Researcher: What does this site ask of a binder, chemically? The target is the large ribosomal subunit protein uL29 from the Parcubacteria group, possibly one domain of it.

Modeller: It asks for two things at once. Two helices joined by a loop offer a few greasy side chains and small alanines, but lysines stand all around them. A binder has to cover the grease and also live with the positive charge.

Researcher: Here are the starting sequences, an antibody Fv with heavy and light chains, each numbered sequentially from its first residue.
Target: MRKNEIQKMSKKTEADLRKDLASSRDELRGLQFELAAGKVKNIAKAKETKKKIARILTFMRNIGGK
Starting binder: VH: QVQLVQSGAEVKKPGSSVKVSCKASGGIFSDLMISWVRQAPGQGLEWMGWIFPLLDVINYAQKFQGRVIITADESSNTAYMELNSLKSEDTAVYYCAKFPQEEIPSGNQIILETMDIWGQGTMVTVSS VL: DIVLTQTPLSLPVSLGDQASISCRSSQSLLDDNGNTWLHWYLQKPGQSPKLLIYKVSNRYSGVPDRFSGSGSGTDFTLKISRVEAEDLGVYFCSQNLDLRDITFGAGTKLELK

Predicted starting complex, target first:
Amino acid sequence: MRKNEIQKMSKKTEADLRKDLASSRDELRGLQFELAAGKVKNIAKAKETKKKIARILTFMRNIGGK
Amino acid sequence: QVQLVQSGAEVKKPGSSVKVSCKASGGIFSDLMISWVRQAPGQGLEWMGWIFPLLDVINYAQKFQGRVIITADESSNTAYMELNSLKSEDTAVYYCAKFPQEEIPSGNQIILETMDIWGQGTMVTVSS
Amino acid sequence: DIVLTQTPLSLPVSLGDQASISCRSSQSLLDDNGNTWLHWYLQKPGQSPKLLIYKVSNRYSGVPDRFSGSGSGTDFTLKISRVEAEDLGVYFCSQNLDLRDITFGAGTKLELK
């Protein structure tokens, strides 16, 4: 990750990151529900959403450890 | 390529339980949907259930609901199938198998077509 | 549960013969996206099943082109253009239209006369 991309992400407030996290978790729960119902065969979106959540959590820890 | 290696044969008494392991190598374990299928001697194939660690989803075949427990341990790259209250009719070879996990080259898609790689099987014999 | 009925249950052949195996489903295996979720496996003696054909007609990696699948809706066929010794064993069709209900046909034993 480039240094200026990290600096741009650091400009997001903790509130913005928590909103992004909540939205991503809602999306993941929807994908979990659809898979459990037996209808979803394409899991690429689920993998992308899990990666997004991991990135948000990592960045929030870095902000918190200021 | 992913490989699935199962635990060794077991002989069990009626009323007991068995827990079969399935160790995966050559891929990212959490991305594997691991399915369990059994085959009684001289008989066909019977799906028991699957686990998908990526999404923390488990489904059981209705016939086995309440008797089967499928789990996964990501630290050891191992899936487990436990069958309780064993009967002689549960004598079978138990297979684990995985669904595809690789992205299609021309698209952003990972399609769970069907079970493509199977373990070697574990013979479970239930006799008094 | 979706029932798959295979015919014949036993198919005696000579090497070099053409072989044809039928699988019929109790309901359509076509989903809303136009995919049909019928697959074929071969189980050689003493081995685990091996995937041959997925979604009716797609050969899995390493499967020779003498194997072909066809069909739609509820009626499916696996053909072997020229049977070789390594093709002997039991063939299963399978469906997973709904991932909560995965089922198999009873099998067709391909064996020498």

Modeller: No one has measured binding here; the structures and the effects alike are computed by a prediction model. In the starting model, heavy Trp50, Phe52, Leu55 and Val57 gather around the target's Leu35, and heavy Asp31 forms a salt bridge with target Lys47. Heavy residues 109 to 112 run along the target loop at Lys41, Asn42 and Ile43, while the light chain covers Gly38 and Lys41.

Researcher: The first round takes heavy Gly107Thr, in the long CDR-H3 loop. Does it hurt the binder's binding?

Modeller: No, predicted binding is essentially unchanged, and the parent sequence stays as it is. Gly107 has no steady contact with the target, and neither does Thr107. The one difference is a new contact from heavy Leu54 to target Ala46, which doesn't noticeably move the prediction. The likely reading is that this position tolerates a somewhat larger, polar side chain because it sits away from the target.

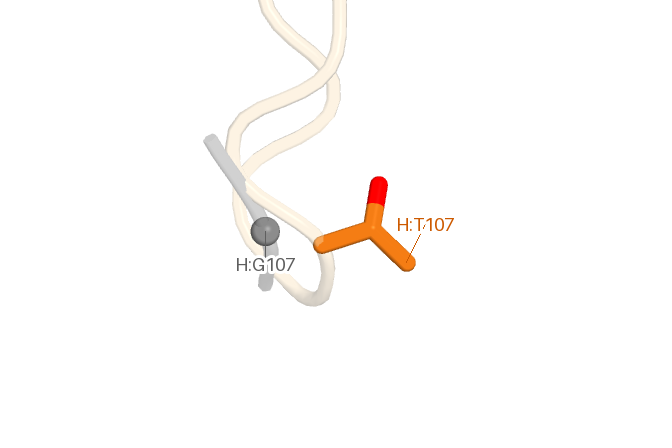
Heavy Gly107Thr, with the old side chain in gray and the new one in orange; target residues would be blue, but none is close enough to be drawn. Here and below, any dashes link polar atoms that lie close in one sampled model; the text counts only contacts that most of the models share.

Researcher: Next is a double mutation, heavy Leu54Val + Gln109Gly. What's the predicted binding outcome?

Modeller: A large reduction, so the parent sequence is kept. In the parent, Leu54 in CDR-H2 lies against target Lys47 and Lys50, and its backbone hydrogen-bonds to Lys50. Gln109 in CDR-H3 touches target Asn42. After the change the model can't place either new residue with confidence. Both replacements are smaller, so lost contact surface is a plausible cause, but this round can't divide the blame between them.

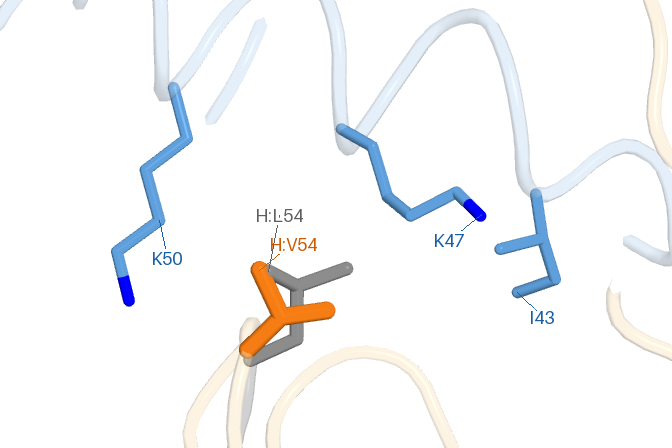
Heavy Leu54Val beside target Ile43, Lys47 and Lys50.

Researcher: Does the heavy Ile111Leu + light Leu99Asp variant enhance binding of the binder to the target?

Modeller: No, it is predicted to reduce binding, and by a lot. The parent sequence stands. Heavy Ile111 sits against target Asn42. Light Leu99, in CDR-L3, touches target Gly38 and Lys41 and shares a backbone-to-backbone hydrogen bond with Gly38. Neither replacement gets a reliable position in the model. Aspartate might have been expected to suit nearby Lys41, but it also gives up leucine's greasy surface, which may cost more. The two mutations remain unseparated.

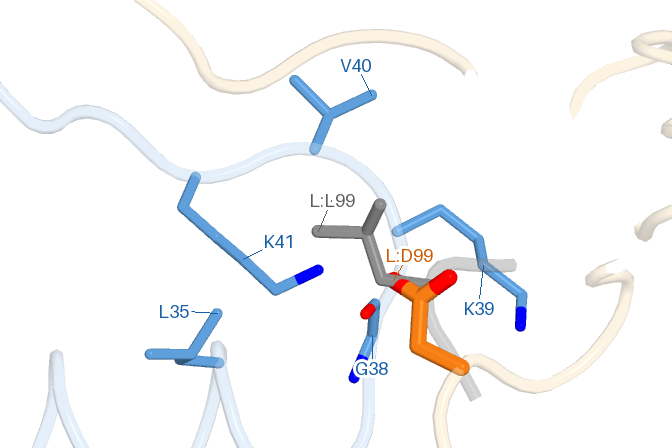
Light Leu99Asp beside target Leu35, Gly38, Lys39, Val40 and Lys41.

Researcher: Now heavy Gln109Ala alone. Classify its effect on binding to the target as increased, decreased or unchanged.

Modeller: Decreased, according to the prediction, and the parent sequence is retained. Gln109 rests against target Asn42 in the parent, while the position of Ala109 is uncertain. Alanine is shorter and has no polar group, so it probably makes a poorer neighbor for the polar asparagine. Since this is a single mutation, the predicted loss belongs to position 109 itself.

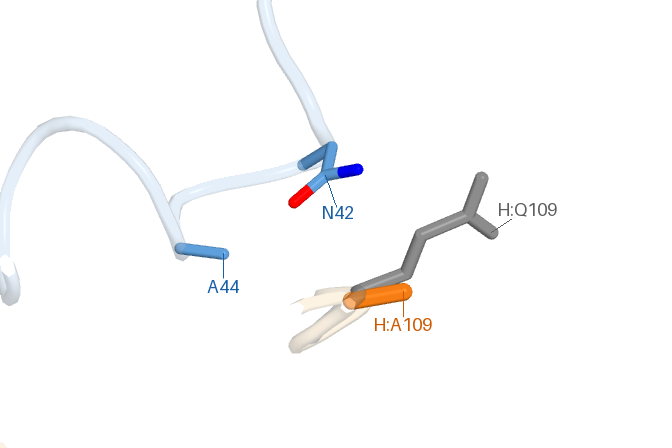
Heavy Gln109Ala beside target Asn42 and Ala44.

Researcher: Does heavy Leu54Ile + Leu112Lys hurt the binder's binding?

Modeller: Yes, the model predicts that it hurts binding badly, and the parent sequence doesn't change. Leu54 contacts target Lys47 and Lys50. Leu112, in CDR-H3, covers target Lys41 and Ile43 and pairs backbone to backbone with Lys41. Neither new side chain is placed with any certainty. A lysine at 112 would bring positive charge toward the target's own Lys41, and repulsion there may contribute. Isoleucine's share at position 54 is unknown.

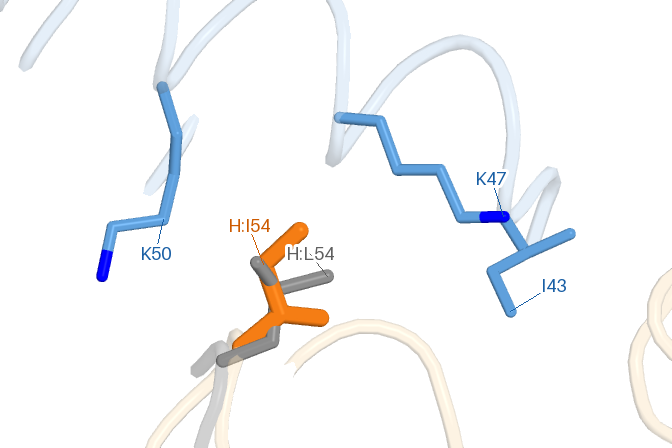
Heavy Leu54Ile beside target Ile43, Lys47 and Lys50.

Researcher: Another pair across the two chains: heavy Ile111Met + light Leu99Gly. What's the binding outcome?

Modeller: A large predicted reduction, and the mutations aren't carried forward. In the parent, heavy Ile111 meets target Asn42, and light Leu99 holds target Gly38 and Lys41. The model has no dependable placement for Met111 or Gly99. Glycine has no side chain to cover Lys41, which is a likely part of the problem, though methionine changed in the same round and can't be cleared.

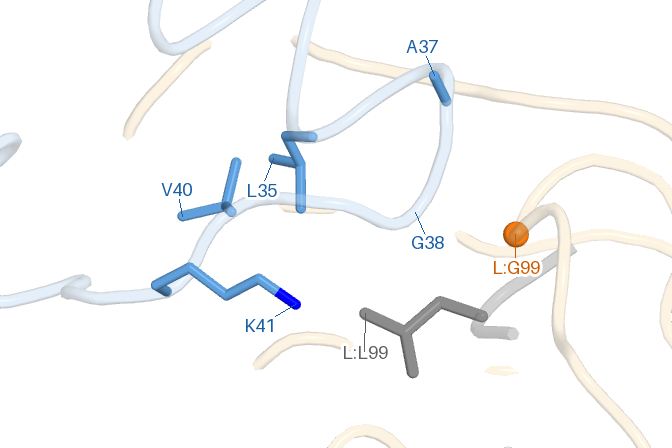
Light Leu99Gly beside target Leu35, Ala37, Gly38, Val40 and Lys41.

Researcher: Does the heavy Phe52Trp variant enhance binding of the binder to the target? It swaps one aromatic residue for a larger one.

Modeller: No, predicted binding drops sharply, and the parent sequence remains in place. Phe52, in CDR-H2, fills the space against target Leu35 and Ile43. Trp52 is aromatic too, yet the model can't settle where it goes. Aromatic character alone therefore doesn't seem to be enough. Tryptophan's extra bulk may simply not fit in the space that phenylalanine occupies.

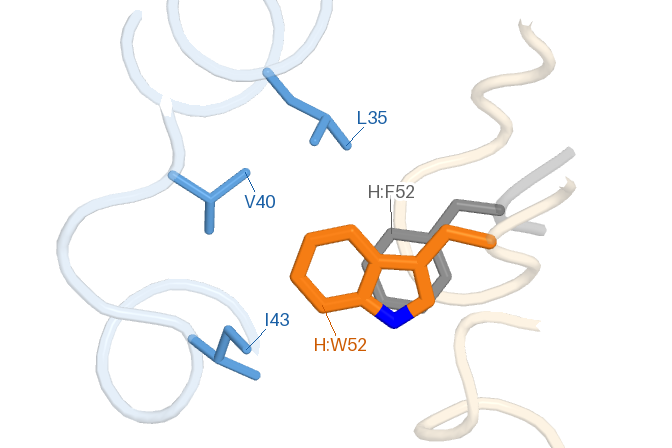
Heavy Phe52Trp beside target Leu35, Val40 and Ile43.

Researcher: Classify the effect of heavy Gln109Ile + Ile111His on binding to the target as increased, decreased or unchanged.

Modeller: Decreased, by prediction, so the parent sequence is kept. Both original residues sit against target Asn42. Ile109 makes only a faint contact there, and His111 makes no steady one. Their neighbor, heavy Ile110, also loses its backbone hydrogen bond to Asn42 and its contacts with target Ile43 and Ala44. Replacing polar glutamine with a greasy residue may suit Asn42 poorly, but the histidine changed alongside it, so the loss can't be assigned.

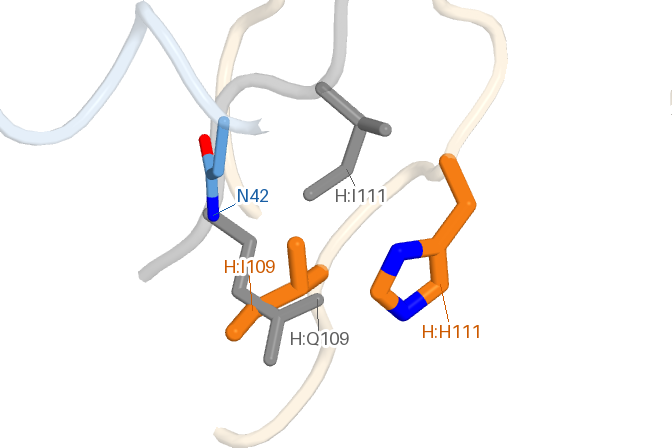
Heavy Gln109Ile and Ile111His beside target Asn42, with the old binder laid onto the new pose.

Researcher: Light Leu99 comes up again, this time alone, as light Leu99Phe. Does it hurt the binder's binding?

Modeller: Yes, the prediction is that it hurts binding, and the parent sequence is unchanged. Phe99 still covers target Lys41, but it loses both the contact and the backbone hydrogen bond with target Gly38. Light Asn96 also loses its backbone hydrogen bond to Lys41. The ring is bulkier than leucine, and it probably can't sit as close to the loop.

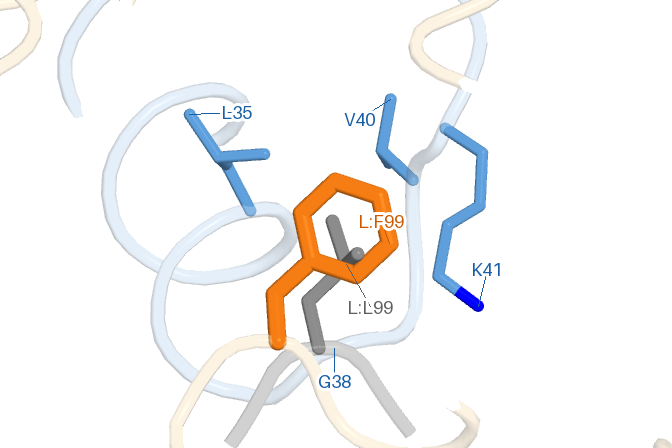
Light Leu99Phe beside target Leu35, Gly38, Val40 and Lys41.

Researcher: What's the binding outcome of heavy Phe99Trp, in CDR-H3?

Modeller: A predicted improvement. Trp99 is carried forward and becomes part of the parent sequence. The contacts don't explain why. Neither Phe99 nor Trp99 has a steady contact with the target, and heavy Ile110 actually loses its contact with target Lys47. An effect within the binder's own loop is possible, but nothing in the contacts demonstrates it.

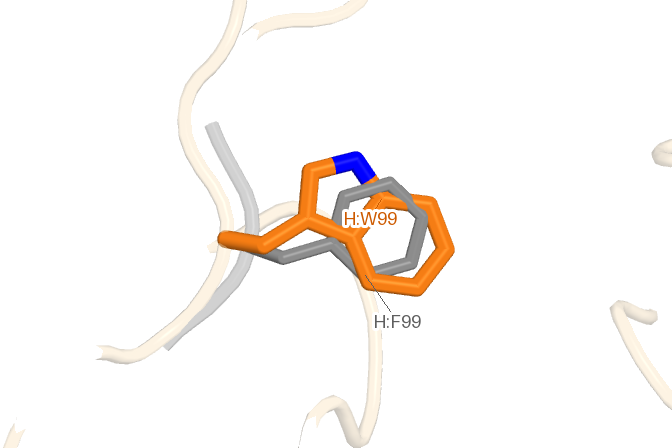
Heavy Phe99Trp, with no target residue close enough to be drawn.

Researcher: With Trp99 in the parent sequence, does the heavy Thr114Ser variant enhance binding of the binder to the target?

Modeller: No, it is predicted to reduce binding, so Thr114 stays. This residue is also in CDR-H3 and has no steady contact with the target before or after the mutation. The model even shows two gains elsewhere: heavy Leu55 reaches target Leu28, and heavy Ile110 reaches target Lys47. Those gains point the other way from the outcome, so the contacts leave this result unexplained.

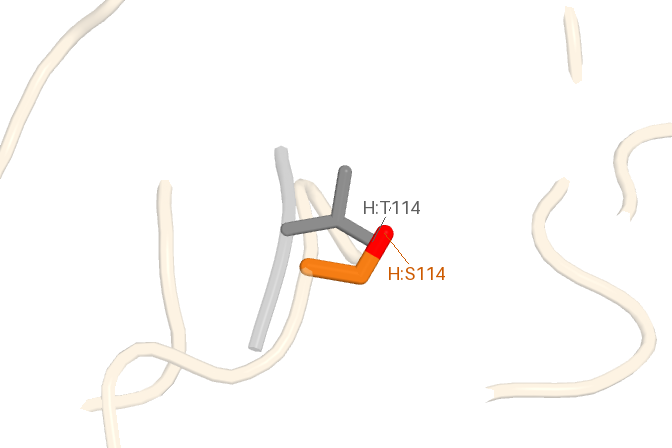
Heavy Thr114Ser, with no target residue close enough to be drawn.

Researcher: Classify the effect of heavy Asp56Asn + Ile111Asn on binding to the target as increased, decreased or unchanged.

Modeller: Decreased, the model predicts, and neither mutation is kept. Asp56 only grazes target Gln32 in the parent, and Asn56 has no steady contact. Asn111 exchanges the greasy contact with target Asn42 for a hydrogen bond to it. Around them, heavy Ile110 loses its backbone hydrogen bonds to target Asn42 and Ile43, and heavy Leu55 trades target Leu35 for Leu28. The new polar bond probably doesn't repay those losses, but which mutation brings them about is unclear.

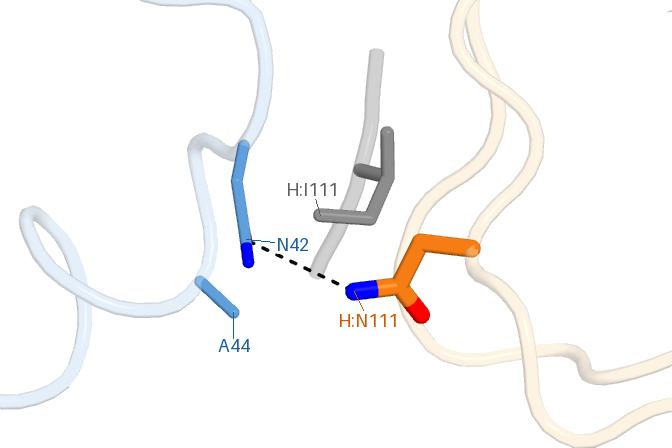
Heavy Ile111Asn beside target Asn42 and Ala44, with the old binder laid onto the new pose.

Researcher: Heavy Gln109Met keeps a long side chain but drops the polar end. Does it hurt the binder's binding?

Modeller: Yes, a large loss is predicted, and Gln109 stays in the parent sequence. Met109 keeps the contact with target Asn42 and adds one with target Ala44, while heavy Ile111 loses its own contact with Asn42. More contact at 109 is thus no guarantee of a better prediction. As with alanine, the polar group is gone, and that may be what matters beside Asn42.

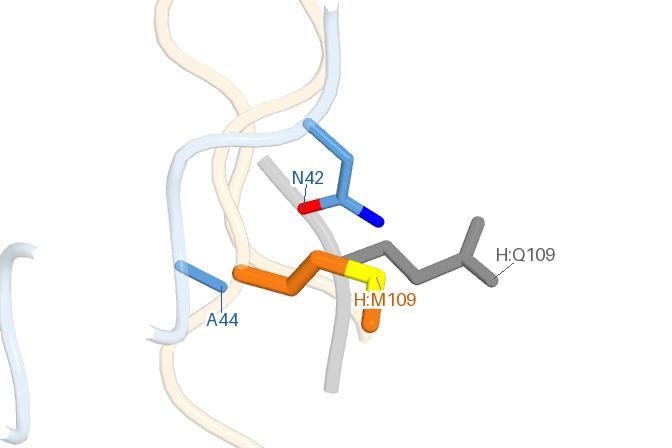
Heavy Gln109Met beside target Asn42 and Ala44.

Researcher: What's the binding outcome of heavy Leu112Pro?

Modeller: A predicted reduction, and the parent sequence holds. Leu112 covers target Lys41 and Ile43 and pairs with Lys41 through the backbone. Pro112 keeps no steady contact, and the whole pose shifts. Some contacts appear, such as heavy Met33 on target Ile43, but heavy Asn59 loses its side-chain hydrogen bond to the backbone of target Ala36. Proline's smaller side chain probably can't cover what leucine covers.

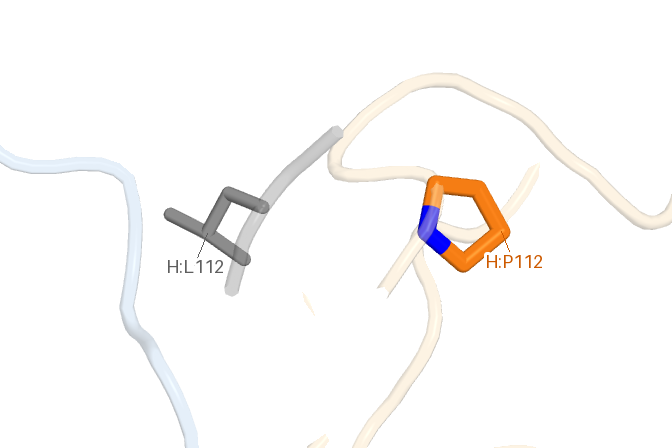
Heavy Leu112Pro, with the old binder laid onto the new pose and no target residue close enough to be drawn.

Researcher: Does the light Leu97Phe + Leu99Val variant enhance binding of the binder to the target?

Modeller: No, predicted binding falls sharply, and the parent sequence is kept. Leu97 offers a backbone hydrogen bond to target Lys41, and Leu99 lies against the same lysine. Neither Phe97 nor Val99 is positioned with confidence. One side chain grows and the other shrinks, so a poorer fit is plausible, but this round alone can't say which change matters.

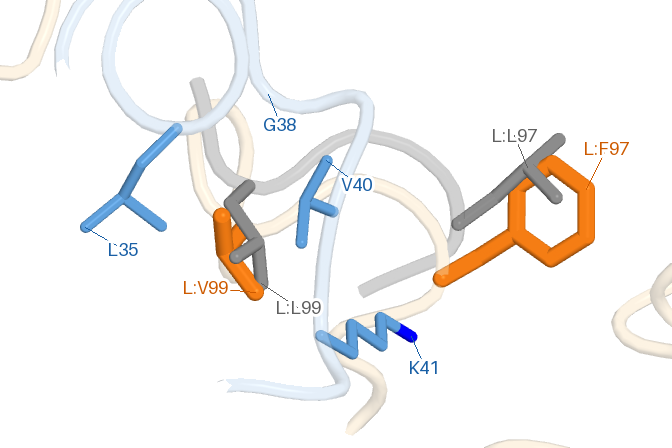
Light Leu97Phe and Leu99Val beside target Leu35, Gly38, Val40 and Lys41.

Researcher: Then take light Leu99Val by itself. Classify its effect on binding to the target as increased, decreased or unchanged.

Modeller: Decreased, again with a large predicted loss, and Leu99 remains. Valine alone is therefore enough for a severe drop, though Phe97 may still add harm of its own. Val99 keeps its contact with target Lys41. Heavy Gln101 even gains target Ile43 and a hydrogen bond to target Lys47, but heavy Leu55 loses target Gln32 and heavy Leu112 loses Lys41. Valine is shorter than leucine, and that small difference may loosen the fit.

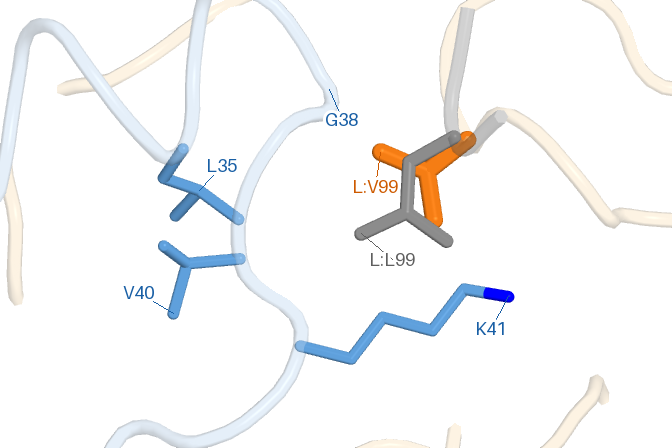
Light Leu99Val beside target Leu35, Gly38, Val40 and Lys41.

Researcher: Does heavy Ile110Tyr hurt the binder's binding?

Modeller: Yes, it is predicted to hurt binding, so Ile110 stays. Tyr110 keeps the backbone pairing with target Ile43 and the contacts with Ile43 and Ala44, and it adds target Lys47. It loses the backbone hydrogen bond to target Asn42, however, and heavy Gln109 loses its contact with that residue. The larger ring probably crowds this stretch of the loop.

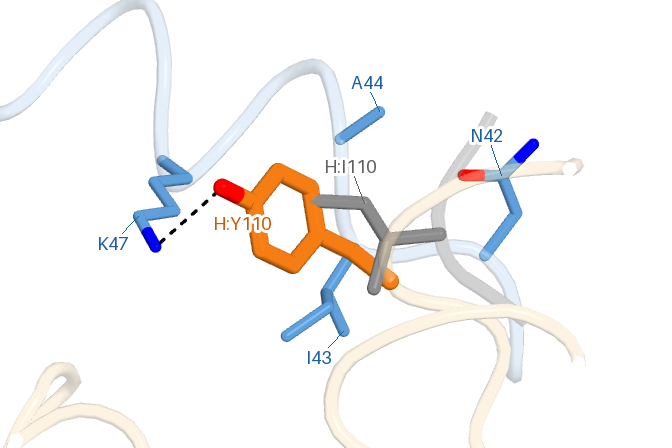
Heavy Ile110Tyr beside target Asn42, Ile43, Ala44 and Lys47.

Researcher: What's the binding outcome of heavy Asp31Glu + Pro100Tyr?

Modeller: A predicted improvement, and both mutations join the parent sequence. Glu31 keeps the salt bridge with target Lys47, as expected when one acid replaces another. Tyr100 has no steady contact with the target, and neither did Pro100. Nearby, heavy Gln101 gains target Ile43, while heavy Leu55 loses target Gln32. The contacts don't show which mutation helps, or whether both do.

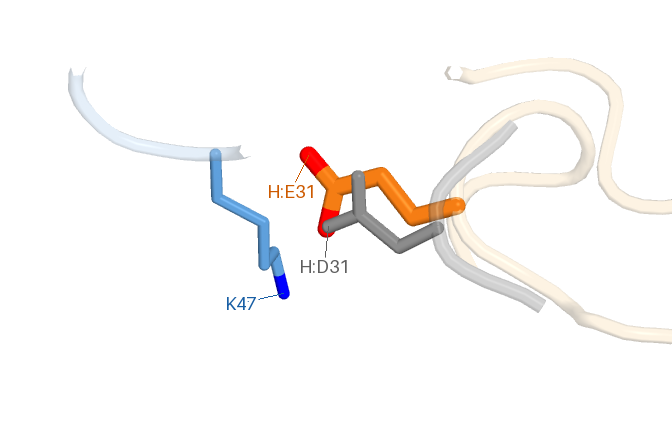
Heavy Asp31Glu beside target Lys47.

Researcher: Where does that leave the design?

Modeller: This is the best design of the series, carrying heavy Asp31Glu, Phe99Trp and Pro100Tyr. It is predicted to bind far better than the start, with moderate confidence in the modelled interface.
Final binder: VH: QVQLVQSGAEVKKPGSSVKVSCKASGGIFSELMISWVRQAPGQGLEWMGWIFPLLDVINYAQKFQGRVIITADESSNTAYMELNSLKSEDTAVYYCAKWYQEEIPSGNQIILETMDIWGQGTMVTVSS VL: DIVLTQTPLSLPVSLGDQASISCRSSQSLLDDNGNTWLHWYLQKPGQSPKLLIYKVSNRYSGVPDRFSGSGSGTDFTLKISRVEAEDLGVYFCSQNLDLRDITFGAGTKLELK

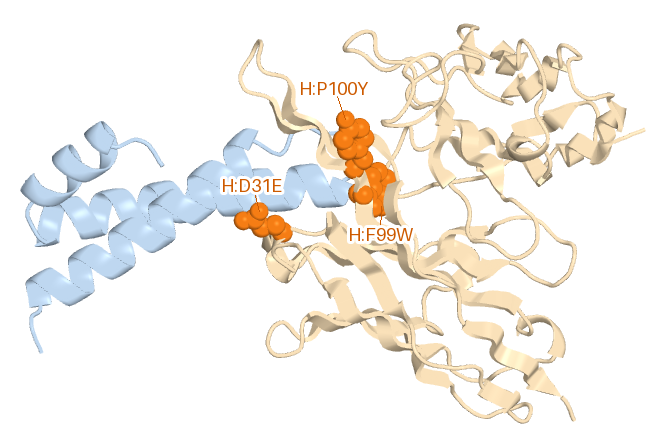
The whole final complex, with the target in pale blue, the binder in pale orange, and the side chains that differ from the start as orange spheres.

Researcher: So what does this target want from a binder?

Modeller: The predictions favor a close, greasy fit around target Leu35 and Ile43. Heavy Phe52 serves there, and the larger tryptophan is predicted to do much worse. Heavy Trp50, Leu55 and Val57 share that surface, but no round tests them.

On the target loop, light Leu99 looks the least forgiving. Phenylalanine and valine each lower the prediction alone, and aspartate and glycine appear only in pairs that fail. Leucine's size and greasiness both seem to matter. Heavy Leu112 also favors a greasy residue: proline does worse alone, and lysine fails alongside another mutation. Heavy Ile110 is better left as isoleucine than enlarged to tyrosine.

Beside target Asn42, heavy Gln109 favors a polar side chain. Alanine and methionine each lose alone, while glycine and isoleucine lose in company. Heavy Ile111 and Leu54 are less certain, because their mutations always come with others; keeping them is the cautious choice.

Facing target Lys47, an acid at heavy 31 suits the charge, and aspartate and glutamate both make the salt bridge. Extra positive charge near the lysines is best avoided.

Away from the contacts, heavy Trp99 helps in the predictions, Thr107 is neutral and Ser114 is harmful, all without a visible cause at the interface. Residues that never touch the target still deserve testing, and a longer list of contacts shouldn't be taken as proof of a better binder.